# Designing a minibinder for a DUF424 family protein

The target is a DUF424 family protein from a Thermoplasmata archaeon.

Target sequence: MIYVKVHKRQGHICAAACDEELLGETLEEEPYCVTIKNEFFGGELVDDEDKATSALFQRSSSLNLFGERAVALAIEAGCIDPDNVVRIKGVPHAQMFAI

Starting binder, 89 residues: GKPIIVDDHNIVMRKDSKAKPIEFKPNSDVKVEQDKNNPDVVEVKEKSVKEKKGERPEVEIRPLKPGRTKLTITVDGRSFDHYVVVFEN

Computed backbone of the complex, before any changes:
Amino acid sequence: MIYVKVHKRQGHICAAACDEELLGETLEEEPYCVTIKNEFFGGELVDDEDKATSALFQRSSSLNLFGERAVALAIEAGCIDPDNVVRIKGVPHAQMFAI
Amino acid sequence: GKPIIVDDHNIVMRKDSKAKPIEFKPNSDVKVEQDKNNPDVVEVKEKSVKEKKGERPEVEIRPLKPGRTKLTITVDGRSFDHYVVVFEN
Repeated sequence: MIYVKVHKRQGHICAAACDEELLGETLEEEPYCVTIKNEFFGGELVDDEDKATSALFQRSSSLNLFGERAVALAIEAGCIDPDNVVRIKGVPHAQMFAI
Repeated sequence: GKPIIVDDHNIVMRKDSKAKPIEFKPNSDVKVEQDKNNPDVVEVKEKSVKEKKGERPEVEIRPLKPGRTKLTITVDGRSFDHYVVVFEN
């Protein structure tokens, strides 16, 4: 299961998604830390292969993704280049921007 | 550690990441200003791509060294700050 949240900003759609277990977690990799905040990522809980979510990713102006399952779904949807995935404490993170 | 905000404006990279593109609507007027305090964390290239409806601006961000910097991107007179963090490795 993954969390998916839609943010709408003046004609732009941002989809934020993370693996279920990652919501609220803090990834510490000195000198920085990253918190996967409920306010940005805490949306609907969907299946890892949800077709509606794949379609959402394909029509989004930006994506912000944490976790193996959320990132894999976006790669399978053709929205994320696997070479642009960044790992933080072993957790994959990917972003896309088409503003 | 120092918190990084992860939202639709902030960009996380590693030193060996590929350059990251930001695409804009065709015929937008785009200007980029890099933080004077941390000017060597990323390299920024401004490009244009020809399309049926005109030229689409693109800003390409290439990581140079670990650190934290700010890019101020102005689109048609409106400015937004993008914070970029480059991790080691």

Every structure and binding outcome here is a computed prediction, with no experimental measurement behind it.

## The strands beside target Q95 and F97

Round 1. Binder V12, in strand 1, rests against target H93 and hydrogen-bonds through its backbone to Q95. Would V12->M change binding relative to the starting design, the current parent?

Prediction: Yes, it binds far more weakly, and the parent stays. The variant has no reliable modelled placement on the target. The longer side chain may be hard to accommodate in this particular parent.

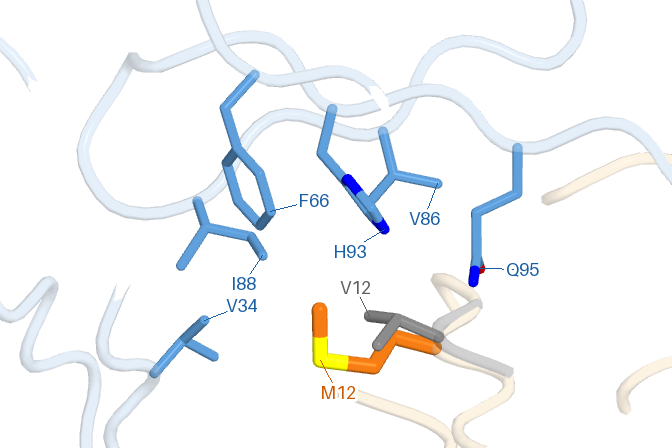
V12->M near target V34, F66, I88 and H93, with the old side chain gray, the new one orange and target residues blue. In every panel, a dashed line is a polar contact in that particular model; the text goes by what most predictions agree on, which may be fewer bonds.

Round 2. Binder N10, in strand 1, makes a backbone hydrogen bond to target Q95, while K20, in strand 2, lies against target F97. Suppose N10->Q and K20->Q are introduced. What happens to binding?

Prediction: It likely improves, and this variant becomes the parent. Both glutamines keep their predecessors' contacts, so the contacts do not explain the gain, and neither mutation can be credited alone.

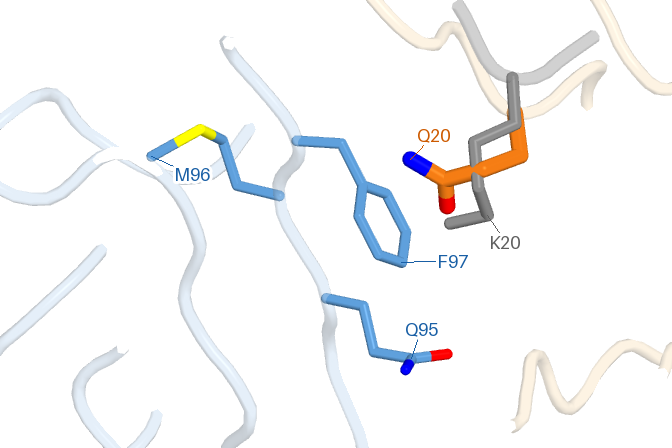
K20->Q beside target Q95, M96 and F97.

## Around target Y32 and the binder's loops

Round 3. Binder R68, in strand 6, only grazes target Y32. Does R68->W compromise binding relative to the parent?

Prediction: Yes, severely, so the parent stays. No dependable complex emerges. Tryptophan can stack with tyrosine, but its rigid bulk may fit this edge less well than a flexible, charged arginine.

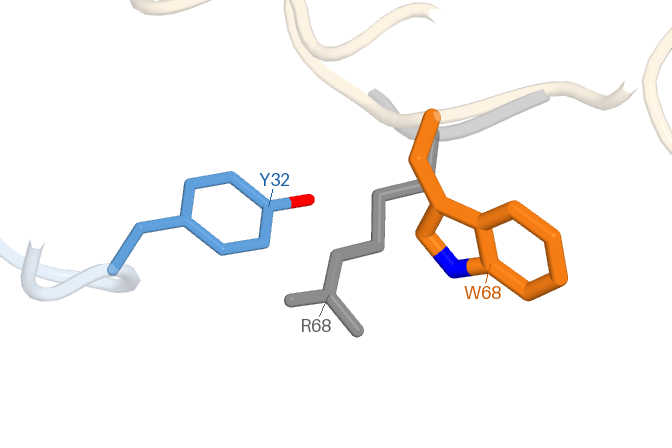
R68->W next to target Y32.

Round 4. Binder loop residue D7 has no consistent target contact in this parent, and Q10 bonds through its backbone to target Q95. Assuming a variant with D7->L and Q10->N is built, would it beat the parent?

Prediction: Probably not; it falls far short and is dropped. Its position on the target is uncertain. Leucine may be unsuitable in a loop that held a charge, or restoring asparagine may undo part of the earlier gain.

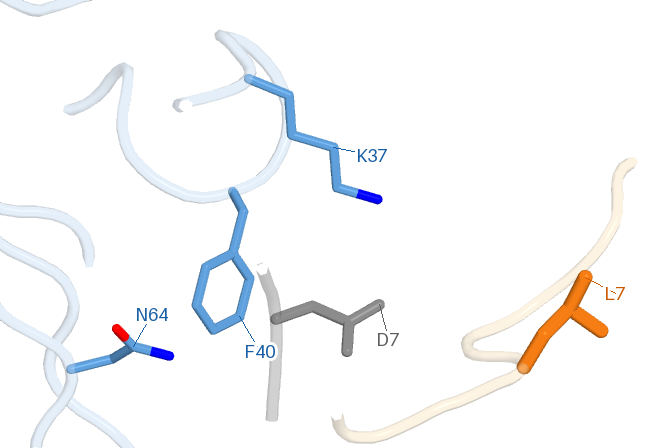
D7->L near target K37, F40 and N64.

Round 5. Binder K2, in the N-terminal loop, lacks a stable contact, while K18, in another loop, lies against target D83 and forms a salt bridge with it. Is binding preserved with K2->V and K18->E?

Prediction: No, it is greatly reduced, and the parent stays. The model cannot settle on a binding arrangement. Glutamate at 18 plausibly turns attraction to D83 into repulsion, although K2->V may also contribute.

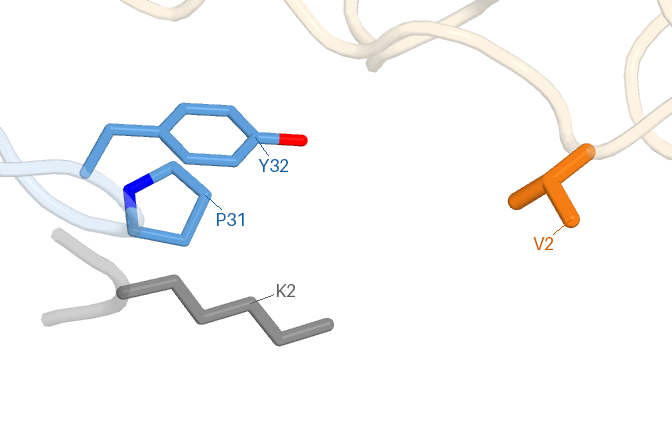
K2->V near target P31 and Y32.

Round 6. Binder I22, in strand 2, nestles against target F97 and I99, and F87, in strand 7, meets target E29 and Y32. True or false: relative to the parent, I22->V with F87->L favors binding.

Prediction: False; the pair strongly disfavors binding and is discarded. No trustworthy placement results. Both replacements remain hydrophobic but are smaller, so either could leave a gap, and leucine also gives up the aromatic ring beside Y32.

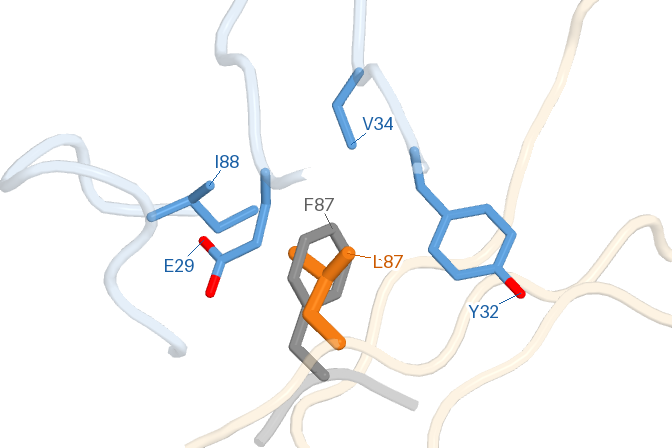
F87->L among target E29, Y32, V34 and I88.

Round 7. Binder R14, in strand 1, forms a salt bridge with target E29, touches V86 and hydrogen-bonds to the backbone of R87. Binder I22 still meets target F97 and I99. Would R14->V with I22->L change binding?

Prediction: Yes, binding is far weaker, so the parent stays. The modelled complex is unreliable. Valine can supply neither arginine's charge nor its side-chain hydrogen bond, a likely cost, though leucine's different branching at 22 could matter too.

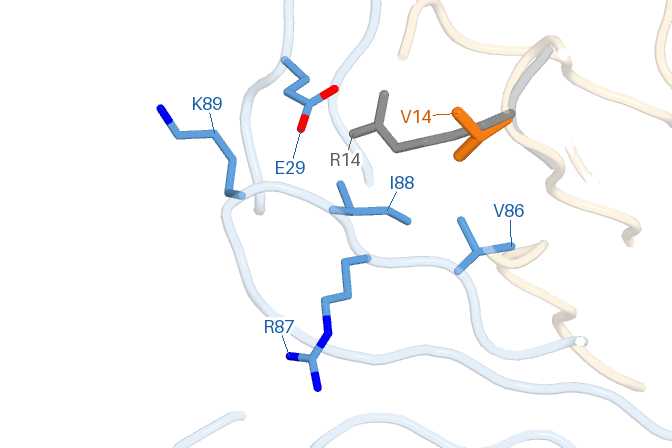
R14->V near target E29, V86, R87 and I88.

## The surfaces near target F40 and I88

Round 8. Binder D8, in the N-terminal loop, touches target F40, and V12 retains its contacts with target H93 and Q95. Suppose D8->E and V12->M are introduced together. What happens to binding?

Prediction: It likely improves, and both mutations enter the parent. Binder E8 lies against target K37, F40 and F41, forms a salt bridge with K37 and makes a backbone hydrogen bond to N64. Binder M12 keeps the old contacts and also reaches target V34, F66 and I88, a hydrophobic patch suited to its long, flexible side chain.

The same methionine fares badly in round 1, so its value appears to depend on context. E8, or the glutamines at 10 and 20, may help position the binder to accommodate it.

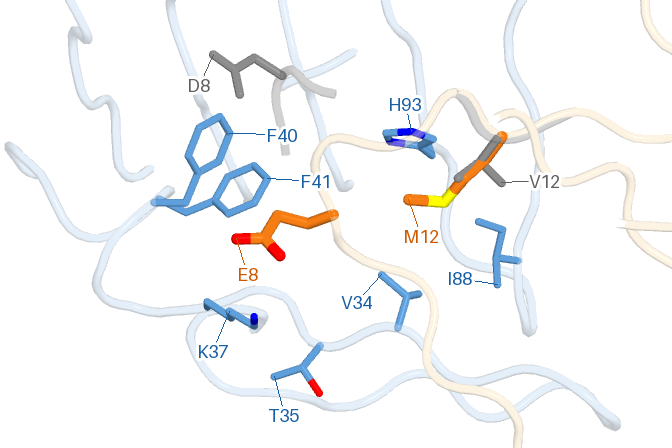
D8->E and V12->M with target V34, K37, F40, F41, I88 and H93.

Round 9. Binder E8 now pairs with target K37, touches F40 and F41, and bonds through its backbone to N64. Does E8->M compromise binding?

Prediction: Yes, badly, and E8 stays. The variant finds no convincing placement. Methionine offers similar reach and could suit the aromatic rings, but it cannot form a salt bridge. This single mutation suggests that the negative charge matters.

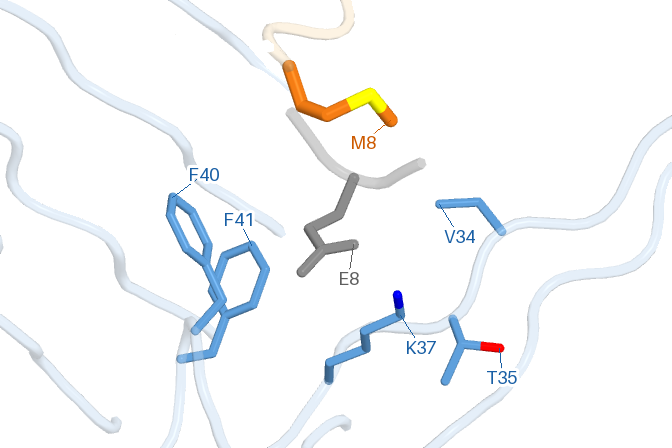
E8->M near target K37, F40 and F41.

Round 10. In binder strand 7, V85 touches target Y32, and F87 touches Y32 and I88. Assuming V85->I and F87->R are built in, would the variant beat the parent?

Prediction: Probably not; it falls far short, and the parent stays. Where it sits is unresolved. Arginine may bring an unwelcome charge to a hydrophobic contact, while isoleucine may crowd Y32.

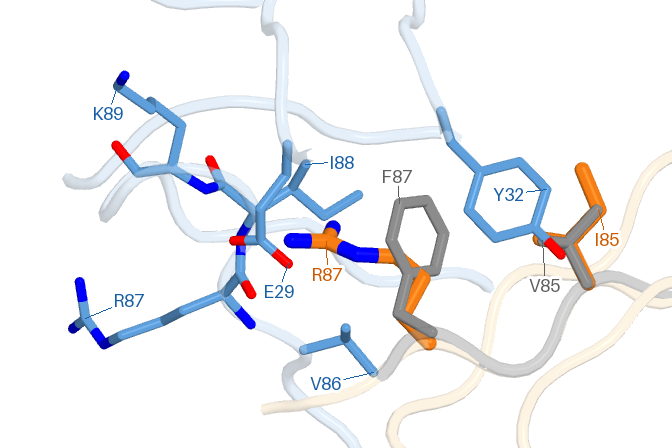
V85->I and F87->R near target E29, Y32 and I88.

Round 11. Binder R14 engages target E29, V86 and the R87 backbone, and binder F87 rests on target Y32 and I88. Is binding preserved with R14->E and F87->M?

Prediction: No, it is sharply reduced, and neither mutation is kept. The model gives no credible complex. Glutamate would face the like charge of E29, and methionine lacks phenylalanine's flat ring; either could account for the loss.

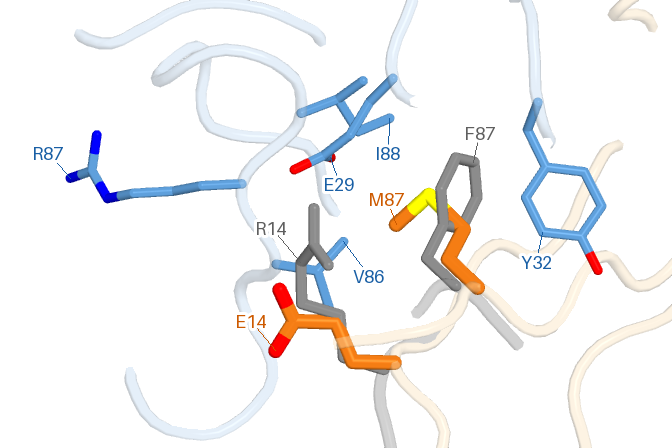
R14->E and F87->M around target E29, Y32, V86, R87 and I88.

Round 12. Binder E8 contacts target K37, F40, F41 and N64, and binder V85 sits against target Y32. True or false: E8->D with V85->I favors binding relative to the parent.

Prediction: False; it strongly disfavors binding, so the parent stays. Again the placement is uncertain. Aspartate keeps the charge but may lack the reach this parent needs. However, V85->I also appears in round 10 and could be responsible.

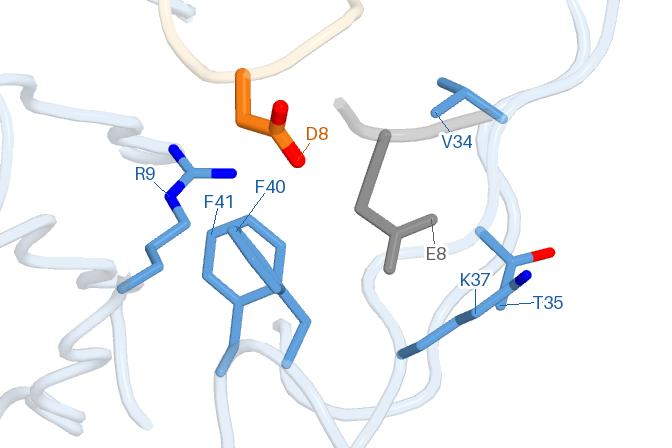
E8->D near target R9, K37, F40 and F41.

## The N-terminal loop and the flanking strands

Round 13. Binder I5, in the N-terminal loop, makes only glancing contact with target C33. Would I5->D change binding relative to the parent?

Prediction: Yes, it binds far more strongly and becomes the parent. Binder D5 forms a salt bridge with target K37, and the loop's contacts shift. Binder G1 gains a backbone hydrogen bond to target E28, and binder K2 regains backbone pairing with target P31 and C33, as in the starting design. Binder P3 loses contact with C33, and I4 with P31.

Replacing a little-used hydrophobic side chain with a charge partner probably helps anchor the loop along the target's strand.

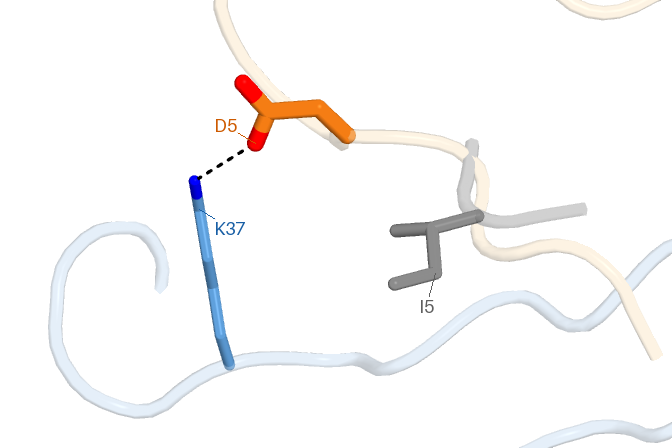
I5->D beside target K37.

Round 14. Binder R14 still engages target E29, V86 and R87, and binder R68 now rests against target Y32. Suppose R14->K and R68->G are introduced. What happens to binding?

Prediction: It probably weakens greatly, and the parent stays. K14 keeps arginine's contacts, but G68 scarcely reaches Y32. Binder E23 also loses target A98, and binder F87 loses target V34. Removing the side chain at 68 may cost packing or loosen the strand, though lysine could also be a poorer fit at 14.

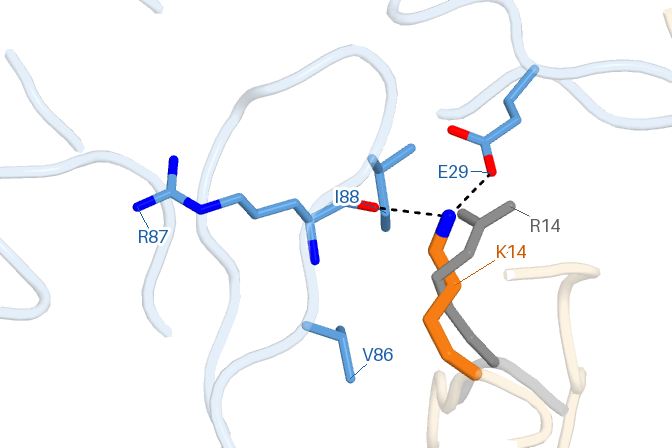
R14->K with target E29, V86, R87 and I88.

Round 15. Binder D5 pairs with target K37, and binder F87 spans target E29, Y32, V34 and I88. Does D5->N with F87->V compromise binding?

Prediction: Yes, heavily, so both are dropped. Neutral N5 only brushes K37, and the smaller V87 retains just Y32. Binder G1, M12 and A19 lose their contacts with target E28, F66 and N84, respectively. The missing charge and the reduced packing are both plausible causes.

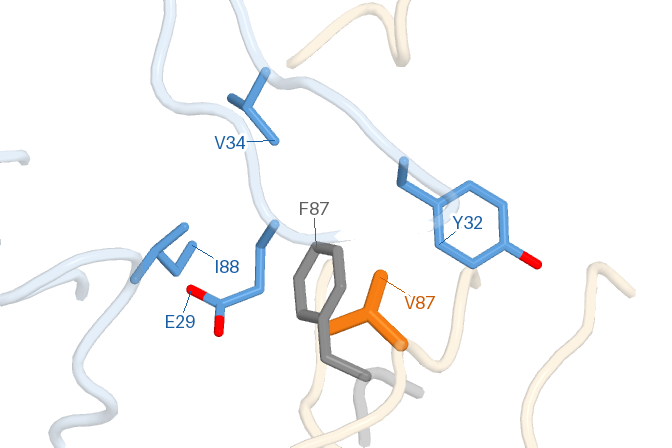
F87->V among target E29, Y32, V34 and I88.

Round 16. Binder loop residue P3 lightly touches target C33. Binder E23, in strand 2, pairs backbone to backbone with target F97 and I99 and touches A98. Assuming P3->D and E23->I are built in, would the variant beat the parent?

Prediction: Probably not; they are about even, and the parent stays. D3 remains peripheral, and I23 keeps the backbone pairing, although the A98 contact and the bond from binder G1 to target E28 disappear. Strand pairing uses main-chain atoms, which may explain the tolerance.

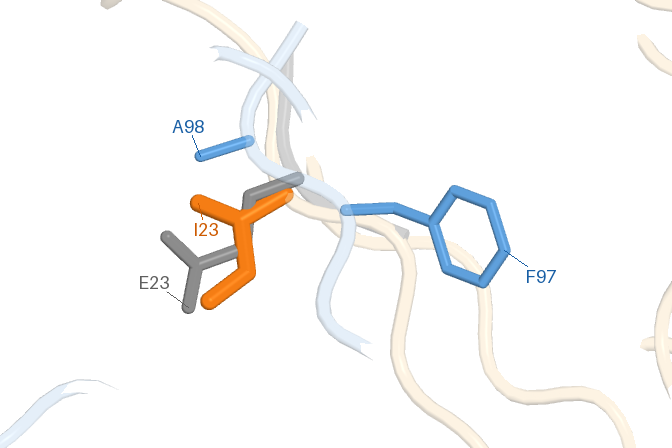
E23->I beside target F97 and A98.

## What this target wants from a binder

The best design is the round 13 variant, carrying I5->D, D8->E, N10->Q, V12->M and K20->Q. It is predicted to bind far better than the start, with a confidently modelled interface.

Final sequence: GKPIDVDEHQIMMRKDSKAQPIEFKPNSDVKVEQDKNNPDVVEVKEKSVKEKKGERPEVEIRPLKPGRTKLTITVDGRSFDHYVVVFEN

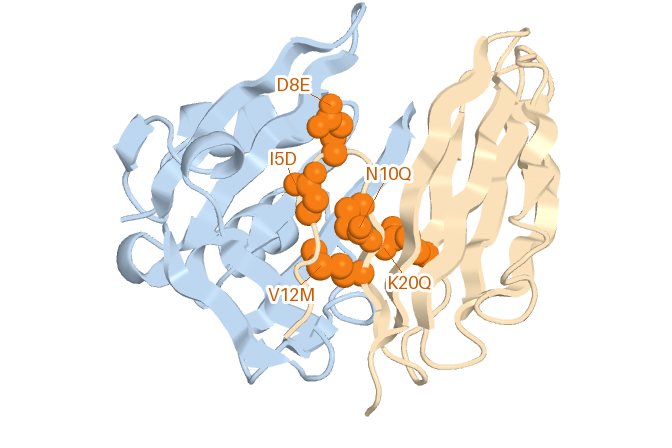
The final complex, with the target pale blue, the binder pale orange and side chains that differ from the start as orange spheres.

The predictions favor backbone pairing along two target segments: binder K2 and I4 with target P31 and C33, and binder Q10, M12, E23 and K25 with the stretch from target Q95 to I99. They also favor acids at binder positions 5 and 8, where single mutations give the clearest evidence. In the final model, D5 pairs with target K37, while E8 has switched to target R9 and lies against C14 and F40.

For packing, the predictions favor methionine at binder position 12, in this context, against target V34, F66, I88 and H93. They favor keeping binder I22 against target F97 and I99, and binder R68, V85 and F87 around target Y32. Binder R14 and K18 supply positive charges opposite target E29 and D81, while Q10 and Q20 are supported as a pair. Positions 3 and 23 appear more tolerant.

The predictions argue against neutralizing the loop's acids at 5 and 8, reversing the charges at 14 or 18, placing tryptophan at 68, or replacing the aromatic ring at 87. The warnings about 14, 18 and 87 are less certain, because those positions change only alongside other mutations.